# Redesigning a minibinder for a Uma2 family endonuclease

The starting design is a 71-residue minibinder that lays its first helix and first strand against a Uma2 family endonuclease from Verrucomicrobiota. All structures and outcomes here are computed, and none is measured.

Target: MVTETLEKPLSYEEERGKPMPSENHAAIQINLGVEFARHREFRTYSELTLEFEGKTYTPDLSVYPRKALDLRHDQIRRTDPPLLVVEIFSPRQGYQDVMEKVDVYFRNGVKSCWIVSPPIHTITILGADGREEHHHSGVAKDPVTGLTADLEAVFS

Starting design: MKVPFRIAREIIEEGRARGFKVDIVYKDFDDHEVDVVDAETGEPDEAVTEEFREKFVAALEEYKRRRAAAQ

Folding the sequences together gives this model.
């Protein structure tokens, strides 16, 4: 036996740097993904692992310019930044950890971050330039990508 | 008016400037945990935790009131 199994595997939370998703988190993630999927010029990924600065990050959603998948040559992580990432708060997820991730994302070339807070029905859109937009009803529109999401649909 | 993400960031930054690591954790709709430890020793600080919890809850409740009034 080659010794590749001698090291203890990372837990889900250690590998992804975030807690296990709750029922609300899981539902909202797919709802938001559906909203974004209407914009065919982009590809929205759920749970795609990114590698920045020697560490891995797994945003709830990430958005790239659309291109065909290469189903014969798969990748378990990407090192090029998405245009947009989404972080959805779950129970037990700390604000400090989310803020640290956002800072990492921006300094590595991500352009927009959507922070979704289910208990208070808000979406906050942060830009790499320091802009903040806050939504608690209606349609949120990302200023970089033009992606839209109806908050009623997201939180239903 | 300050929104929840900004409220949390400002409190965490204040704690850091005072030598503390602050963590604010979402548990459910009206339930947040605030935990403060000394940044050097890692020891919990109950008095500073209570101070920051009061700040966070007060600001969040003000946001909720202002938002509801605008409906």
């Amino acid at each position: 036996m080659v010794t590749e199994t001698l090291e203890k595997p990372l837990s889900y939370e250690e590998e992804r740097g975030k807690p296990m998703p709750s029922e609300n988190h899981a539902a909202i993630q797919i709802n938001l993904g559906v909203e974004f999927a209407r914009h065919r010029e982009f590809r929205t990924y759920s749970e795609l692992t990114l590698e920045f600065e020697g560490k891995t990050y797994t945003p709830d959603l990430s958005v790239y310019p659309r291109k065909a998948l290469d189903l014969r040559h798969d990748q378990i992580r990407r090192t090029d930044p998405p245009l947009l990432v989404v972080e959805i708060f779950s129970p037990r997820q700390g604000y400090q950890d989310v803020m640290e991730k956002v800072d990492v994302y921006f300094r590595n070339g991500v352009k927009s971050c959507w922070i979704v807070s289910p208990p208070i029905h808000t979406i906050t859109i942060l830009g790499a330039d320091g802009r903040e937009e806050h939504h608690h009803s209606g349609v949120a529109k990302d200023p970089v990508t033009g992606l839209t999401a109806d908050l009623e649909a997201v939180f239903s | 008016m300050k929104v929840p993400f900004r409220i949390a960031r400002e409190i965490i930054e204040e704690g850091r400037a005072r030598g503390f690591k602050v963590d604010i954790v979402y548990k459910d709709f009206d339930d947040h945990e605030v935990d403060v430890v000394d940044a050097e020793t890692g020891e919990p600080d109950e008095a500073v935790t209570e101070e920051f919890r009061e700040k966070f809850v007060a600001a969040l409740e003000e946001y909720k009131r202002r938002r509801a009034a605008a409906q």

The binder's helix covers target Tyr95 and Met99, while its strand hydrogen-bonds to the target backbone. Each candidate makes replacements in the incumbent, the best binder so far, and they carry forward only if it wins.

## Phenylalanine 5 to leucine, arginine 6 to tyrosine, isoleucine 24 to glutamine, tyrosine 26 to aspartate

Problem: Binder Phe5, Ile24 and Tyr26 surround target Tyr95, and Arg6 pairs with target Glu132. What follows from replacing them?

Solution: Computed binding goes down sharply, with no reliable pose. Lost hydrophobic contact is a plausible cause.

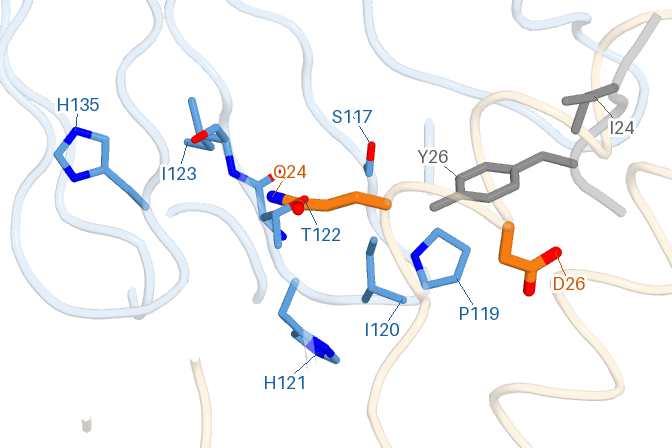
Aspartate 26 and glutamine 24 (orange, old side chains gray) are overlaid on the earlier pose near target Pro119 and Ile120 (blue). In every panel, a dashed line is a polar contact in that particular model; some don't hold up in repeat predictions, and the text doesn't count them.

## Proline 4 to lysine, lysine 27 to alanine

Problem: Binder Pro4 rests on target Ile120, while Lys27 grazes target Pro91. Does this pair help?

Solution: The predicted effect is strongly negative, and placement becomes uncertain. Proline may help define the helix's start.

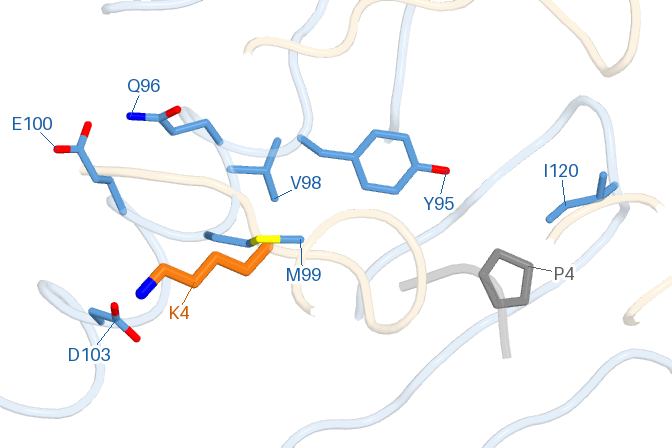
Proline 4 to lysine is overlaid on the earlier pose, with target Tyr95 and Ile120.

## Valine 22 to tyrosine, valine 25 to glutamate, lysine 27 to phenylalanine, arginine 67 to serine

Problem: Binder Val25 contacts target Arg92, Arg67 hydrogen-bonds to target Ile120's backbone, and the others are peripheral. What happens?

Solution: The candidate is far inferior by the score. Without a dependable pose, the cause stays open.

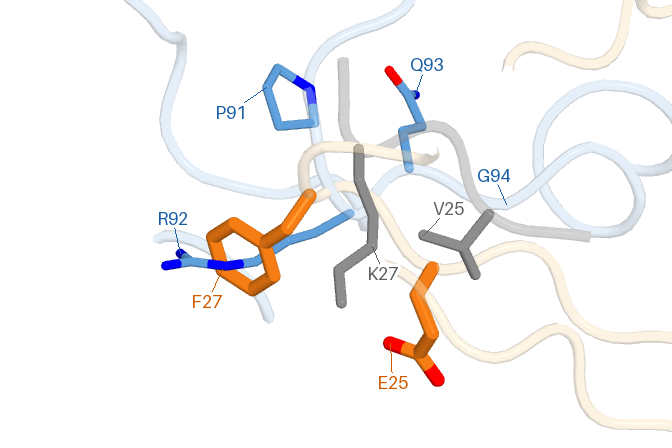
New glutamate 25 and phenylalanine 27 are overlaid on the earlier pose near target Arg92.

## Arginine 6 to leucine, aspartate 28 to proline

Problem: Binder Arg6 forms a salt bridge with target Glu132, and Asp28 skims target Pro119. Do uncharged residues serve better?

Solution: They are predicted to destabilize the complex greatly. Leu6 touches target Glu132 and His134, but the bridge disappears, as does binder Arg9's to target Asp103. Charge pairing probably matters here.

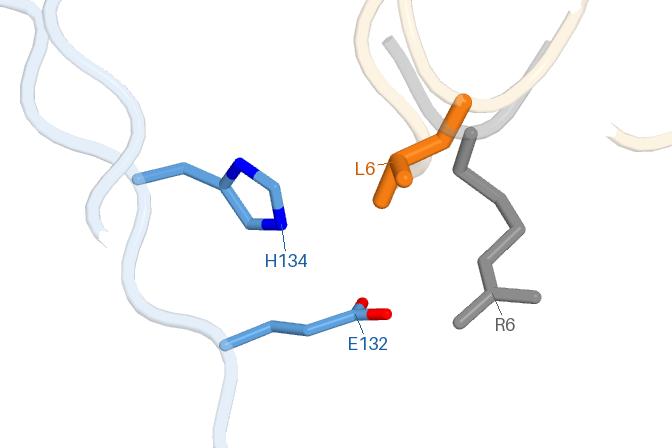
Arginine 6 to leucine appears beside target Glu132 and His134.

## Valine 3 to asparagine, isoleucine 24 to valine

Problem: Binder Val3 leans on target His134, and Ile24 holds target Tyr95 through backbone and side chain. How does this candidate fare?

Solution: Computed binding goes up, making it the incumbent. Those contacts persist, and Asn3 adds a hydrogen bond to target Glu132. An amide plausibly suits this polar patch, though neither replacement is tested alone.

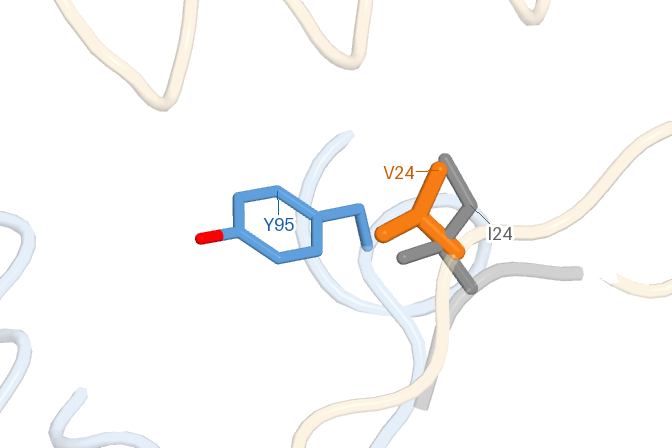
Isoleucine 24 to valine appears beside target Tyr95.

## Aspartate 28 to glutamate, arginine 67 to methionine

Problem: Binder Asp28 has no lasting contact, whereas Arg67 engages target Ile120 and His136. What changes?

Solution: The predicted effect is markedly negative. Glu28 reaches target Pro91 and Met67 keeps target His136, but methionine cannot donate arginine's hydrogen bond, a likely cost.

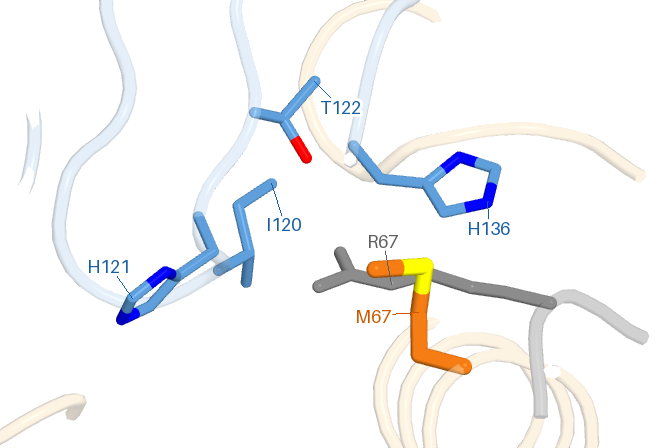
Arginine 67 to methionine appears with target Ile120 and His136.

## Valine 25 to alanine, aspartate 28 to glycine, phenylalanine 29 to methionine, glutamine 71 to lysine

Problem: Of these binder residues, only Val25 makes firm contact, with target Arg92. Are they free to vary?

Solution: Computed binding goes down steeply, and no clear pose emerges. Alanine and glycine may weaken the strand.

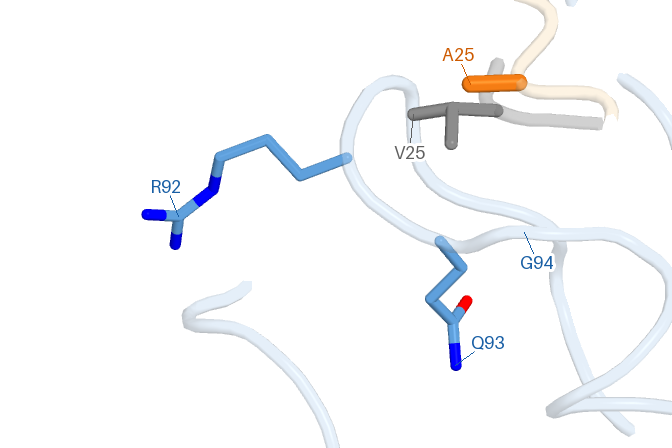
Valine 25 to alanine appears near target Arg92.

## Alanine 8 to aspartate, tyrosine 26 to lysine, lysine 64 to methionine, arginine 67 to histidine

Problem: Binder Ala8 meets target Tyr95, and Tyr26 lies against target Phe89 and Pro119. Do charges fit?

Solution: This set is predicted to destabilize the complex severely, leaving placement unresolved. Burying charge could be responsible.

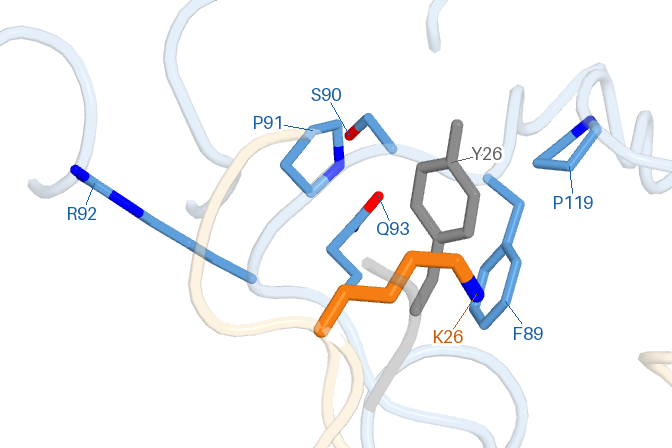
Tyrosine 26 to lysine appears with target Phe89 and Pro119.

## Valine 25 to leucine, tyrosine 26 to tryptophan

Problem: Both binder residues meet the target loop around Arg92, Tyr26 through backbone hydrogen bonds. Does added bulk help?

Solution: The candidate is inferior by the score. Leu25 moves to target Gly94, and Trp26 to target Tyr95, Pro119 and Ile120. The backbone bonds vanish, perhaps outweighing the new packing.

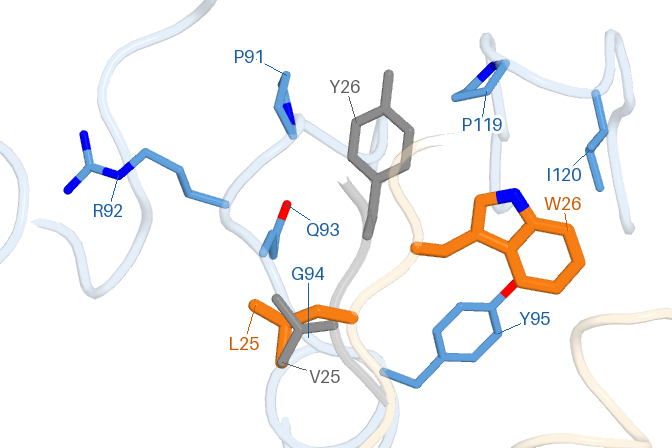
New leucine 25 and tryptophan 26 appear with target Gly94 and Tyr95.

## Phenylalanine 5 to methionine, lysine 21 to arginine, aspartate 28 to phenylalanine, tyrosine 63 to aspartate

Problem: Binder Phe5 nestles among target Tyr95, Met99, Ile115 and Leu126, and Tyr63 hydrogen-bonds to target His134. What is the result?

Solution: Computed binding goes far down, without a trustworthy pose. Either lost ring might explain it.

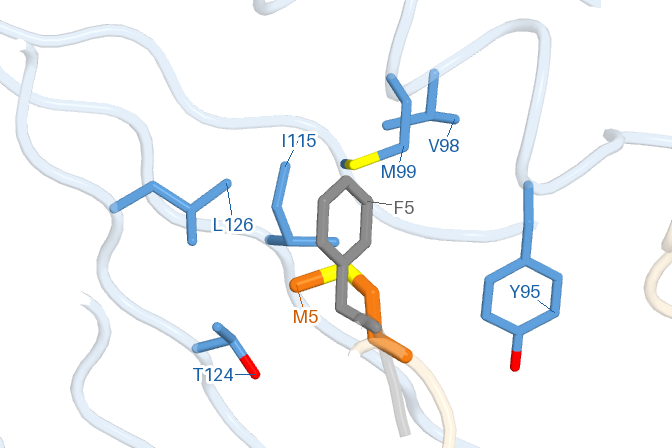
Phenylalanine 5 to methionine appears with target Met99 and Ile115.

## Proline 4 to alanine, phenylalanine 5 to tryptophan, aspartate 23 to alanine, lysine 27 to leucine

Problem: Binder Pro4 and Phe5 cover hydrophobic target surface, while Asp23 hydrogen-bonds to the target backbone. Is there a gain?

Solution: The predicted effect is heavily negative, and the pose is doubtful. Tryptophan may crowd the site.

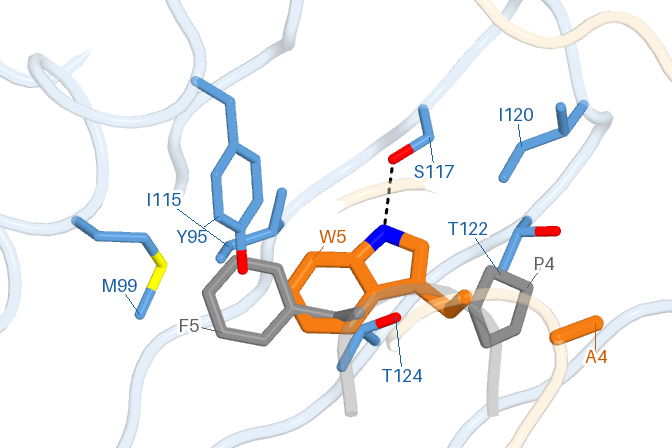
New alanine 4 and tryptophan 5 appear with target Ile115 and Ile120.

## Proline 4 to phenylalanine, aspartate 23 to alanine, tyrosine 26 to leucine, arginine 67 to glutamine

Problem: Binder Pro4 touches target Ile120 and His134, and the other three bond to the target backbone. Which way does the prediction move?

Solution: Computed binding goes down greatly, with no settled placement. Lost hydrogen bonds may contribute.

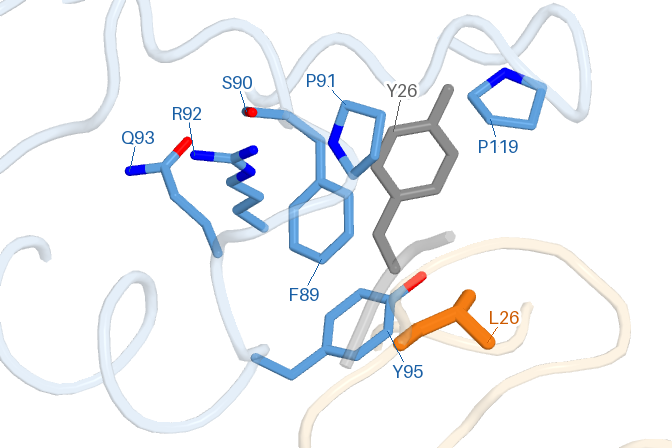
Tyrosine 26 to leucine appears with target Phe89 and Arg92.

## Aspartate 28 to tyrosine, histidine 32 to phenylalanine, lysine 64 to arginine, glutamine 71 to glutamate

Problem: Binder His32 hydrogen-bonds to target Tyr95, while the others make little or no contact. Do these replacements pay?

Solution: The candidate is much inferior by the score. Tyr28 reaches target Pro91 and Phe32 target Pro119, but binder positions 32 and 63 lose hydrogen bonds, possibly a poor trade.

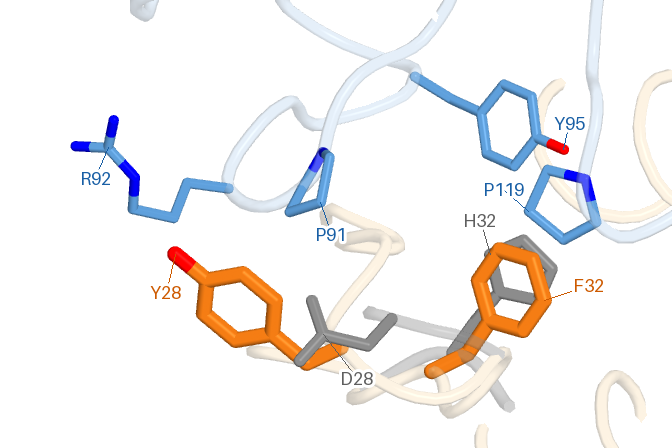
New tyrosine 28 and phenylalanine 32 appear with target Pro91 and Tyr95.

## Valine 24 to isoleucine, lysine 27 to methionine, arginine 67 to histidine, glutamine 71 to methionine

Problem: Binder Val24 holds target Tyr95, Arg67 bonds to target Ile120, and the others touch lightly. What is the balance?

Solution: The set is predicted to destabilize the complex substantially. Ile24 keeps its hold and the methionines reach target Arg92 and Ile120, but His67 lacks arginine's hydrogen bond, again a suspect.

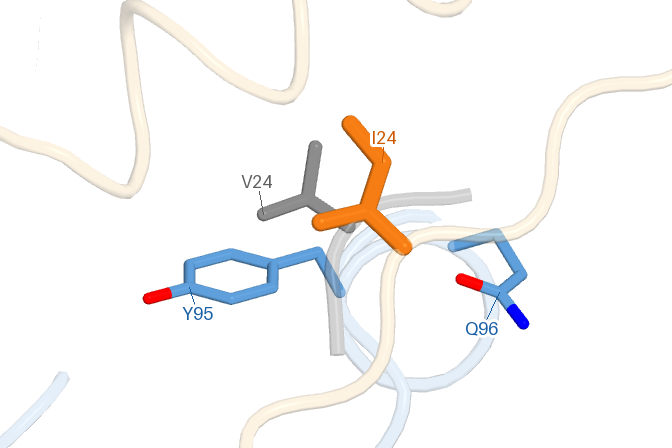
Valine 24 to isoleucine appears beside target Tyr95 and Gln96.

## Asparagine 3 to glutamine, phenylalanine 29 to leucine

Problem: Binder Asn3 bonds to target Glu132, and Phe29 brushes target Pro119. Do conservative replacements matter?

Solution: The predicted effect is strongly negative, with no convincing pose. The longer amide may fit poorly, or leucine may disturb the binder's fold.

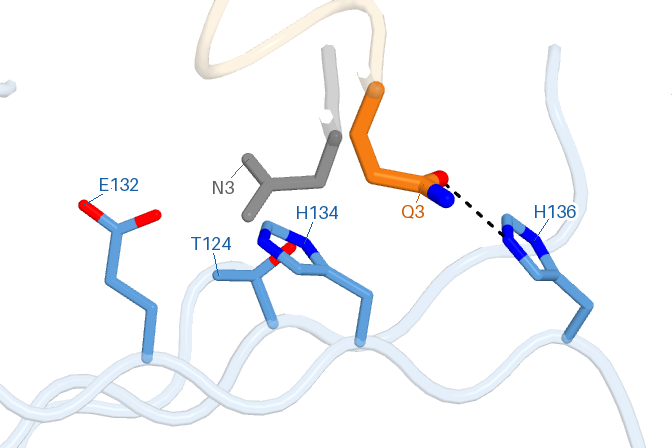
Asparagine 3 to glutamine appears with target Glu132 and His134.

## Aspartate 23 to serine, valine 24 to alanine, tyrosine 26 to aspartate, histidine 32 to glutamine

Problem: These binder residues line target Tyr95 and the preceding loop. How do smaller side chains perform?

Solution: Computed binding goes down sharply. Asp26 meets target Tyr95, but binder positions 24 and 32 stop packing there and Ser23 loses the bonds to the target backbone, probably loosening the interface.

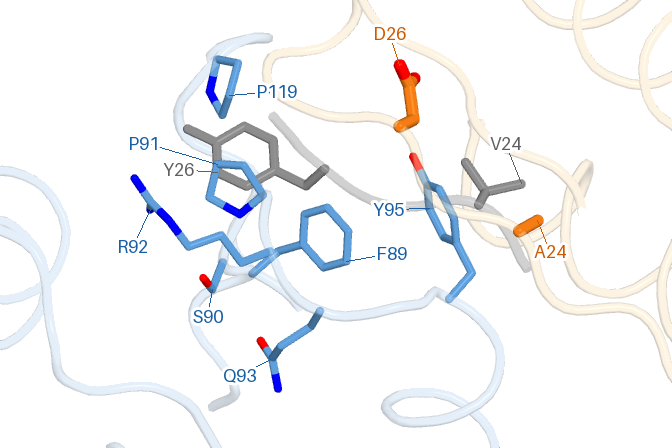
New alanine 24 and aspartate 26 appear with target Arg92 and Tyr95.

## Arginine 16 to glutamine, valine 24 to isoleucine, tyrosine 26 to methionine, glutamine 71 to histidine

Problem: Binder Val24 sits on target Tyr95, Tyr26 bonds to target Arg92 and Gln93, and the others are marginal. What do you expect?

Solution: The set is predicted to stabilize the complex, and this candidate becomes the incumbent. Ile24 retains target Tyr95, while Met26 trades the loop contacts for target Ile120. Flexible methionine may suit that nonpolar surface, but the contacts do not clearly explain the gain.

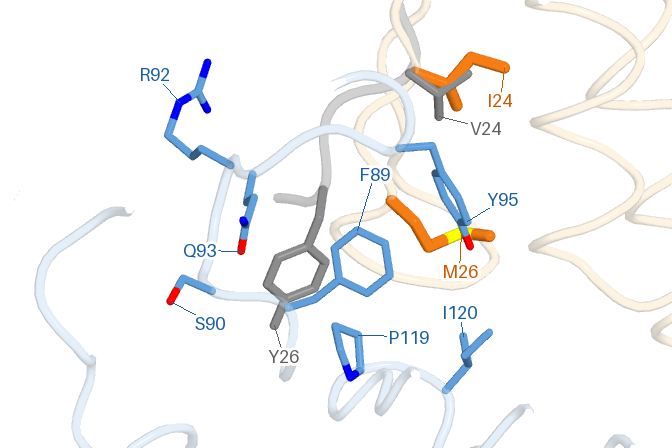
New isoleucine 24 and methionine 26 appear with target Tyr95 and Ile120.

## Proline 4 to asparagine, valine 22 to leucine, aspartate 28 to asparagine, arginine 67 to tyrosine

Problem: Binder Pro4 and Arg67 both engage target Ile120, while the others scarcely reach the target. Does this candidate advance?

Solution: It is far inferior by the score. Asn4 bonds to target Tyr95, but the pose shifts and binder positions 3 and 67 lose hydrogen bonds, which likely costs more.

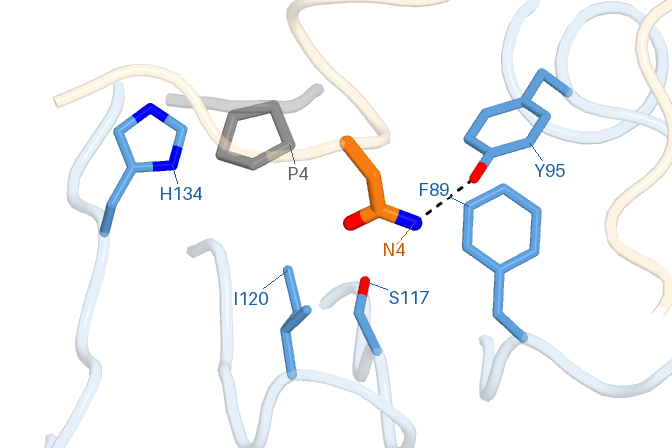
Proline 4 to asparagine appears with target Tyr95 and Ile120.

## What the target wants

The best design, far superior to the start by the score, carries valine 3 to asparagine, arginine 16 to glutamine, tyrosine 26 to methionine and glutamine 71 to histidine. Position 24 is isoleucine again.

Final design: MKNPFRIAREIIEEGQARGFKVDIVMKDFDDHEVDVVDAETGEPDEAVTEEFREKFVAALEEYKRRRAAAH

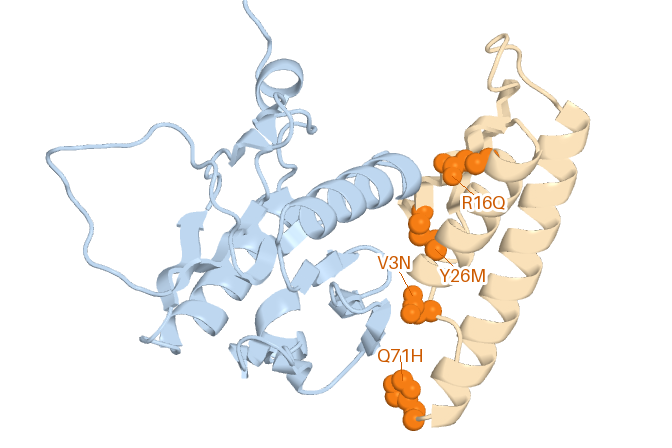
The final complex shows the target in pale blue, the binder in pale orange and the changed side chains as orange spheres.

The predictions favor a hydrophobic center, with binder Phe5, Ala8, Ile12 and isoleucine or valine 24 around target Tyr95, and binder Pro4, Met26 and Phe29 on target Ile120. Around it they favor polar partners: binder Asn3 and Arg6 for target Glu132, Arg9 for target Asp103, Tyr63 for target His134, and Asp23 and Arg67 for the target backbone.

They disfavor charges in the center, shrinking the strand's contact residues together, and replacing binder Pro4, Phe5, Arg6 or Arg67. Because every candidate combines replacements, each single-position lesson remains an inference.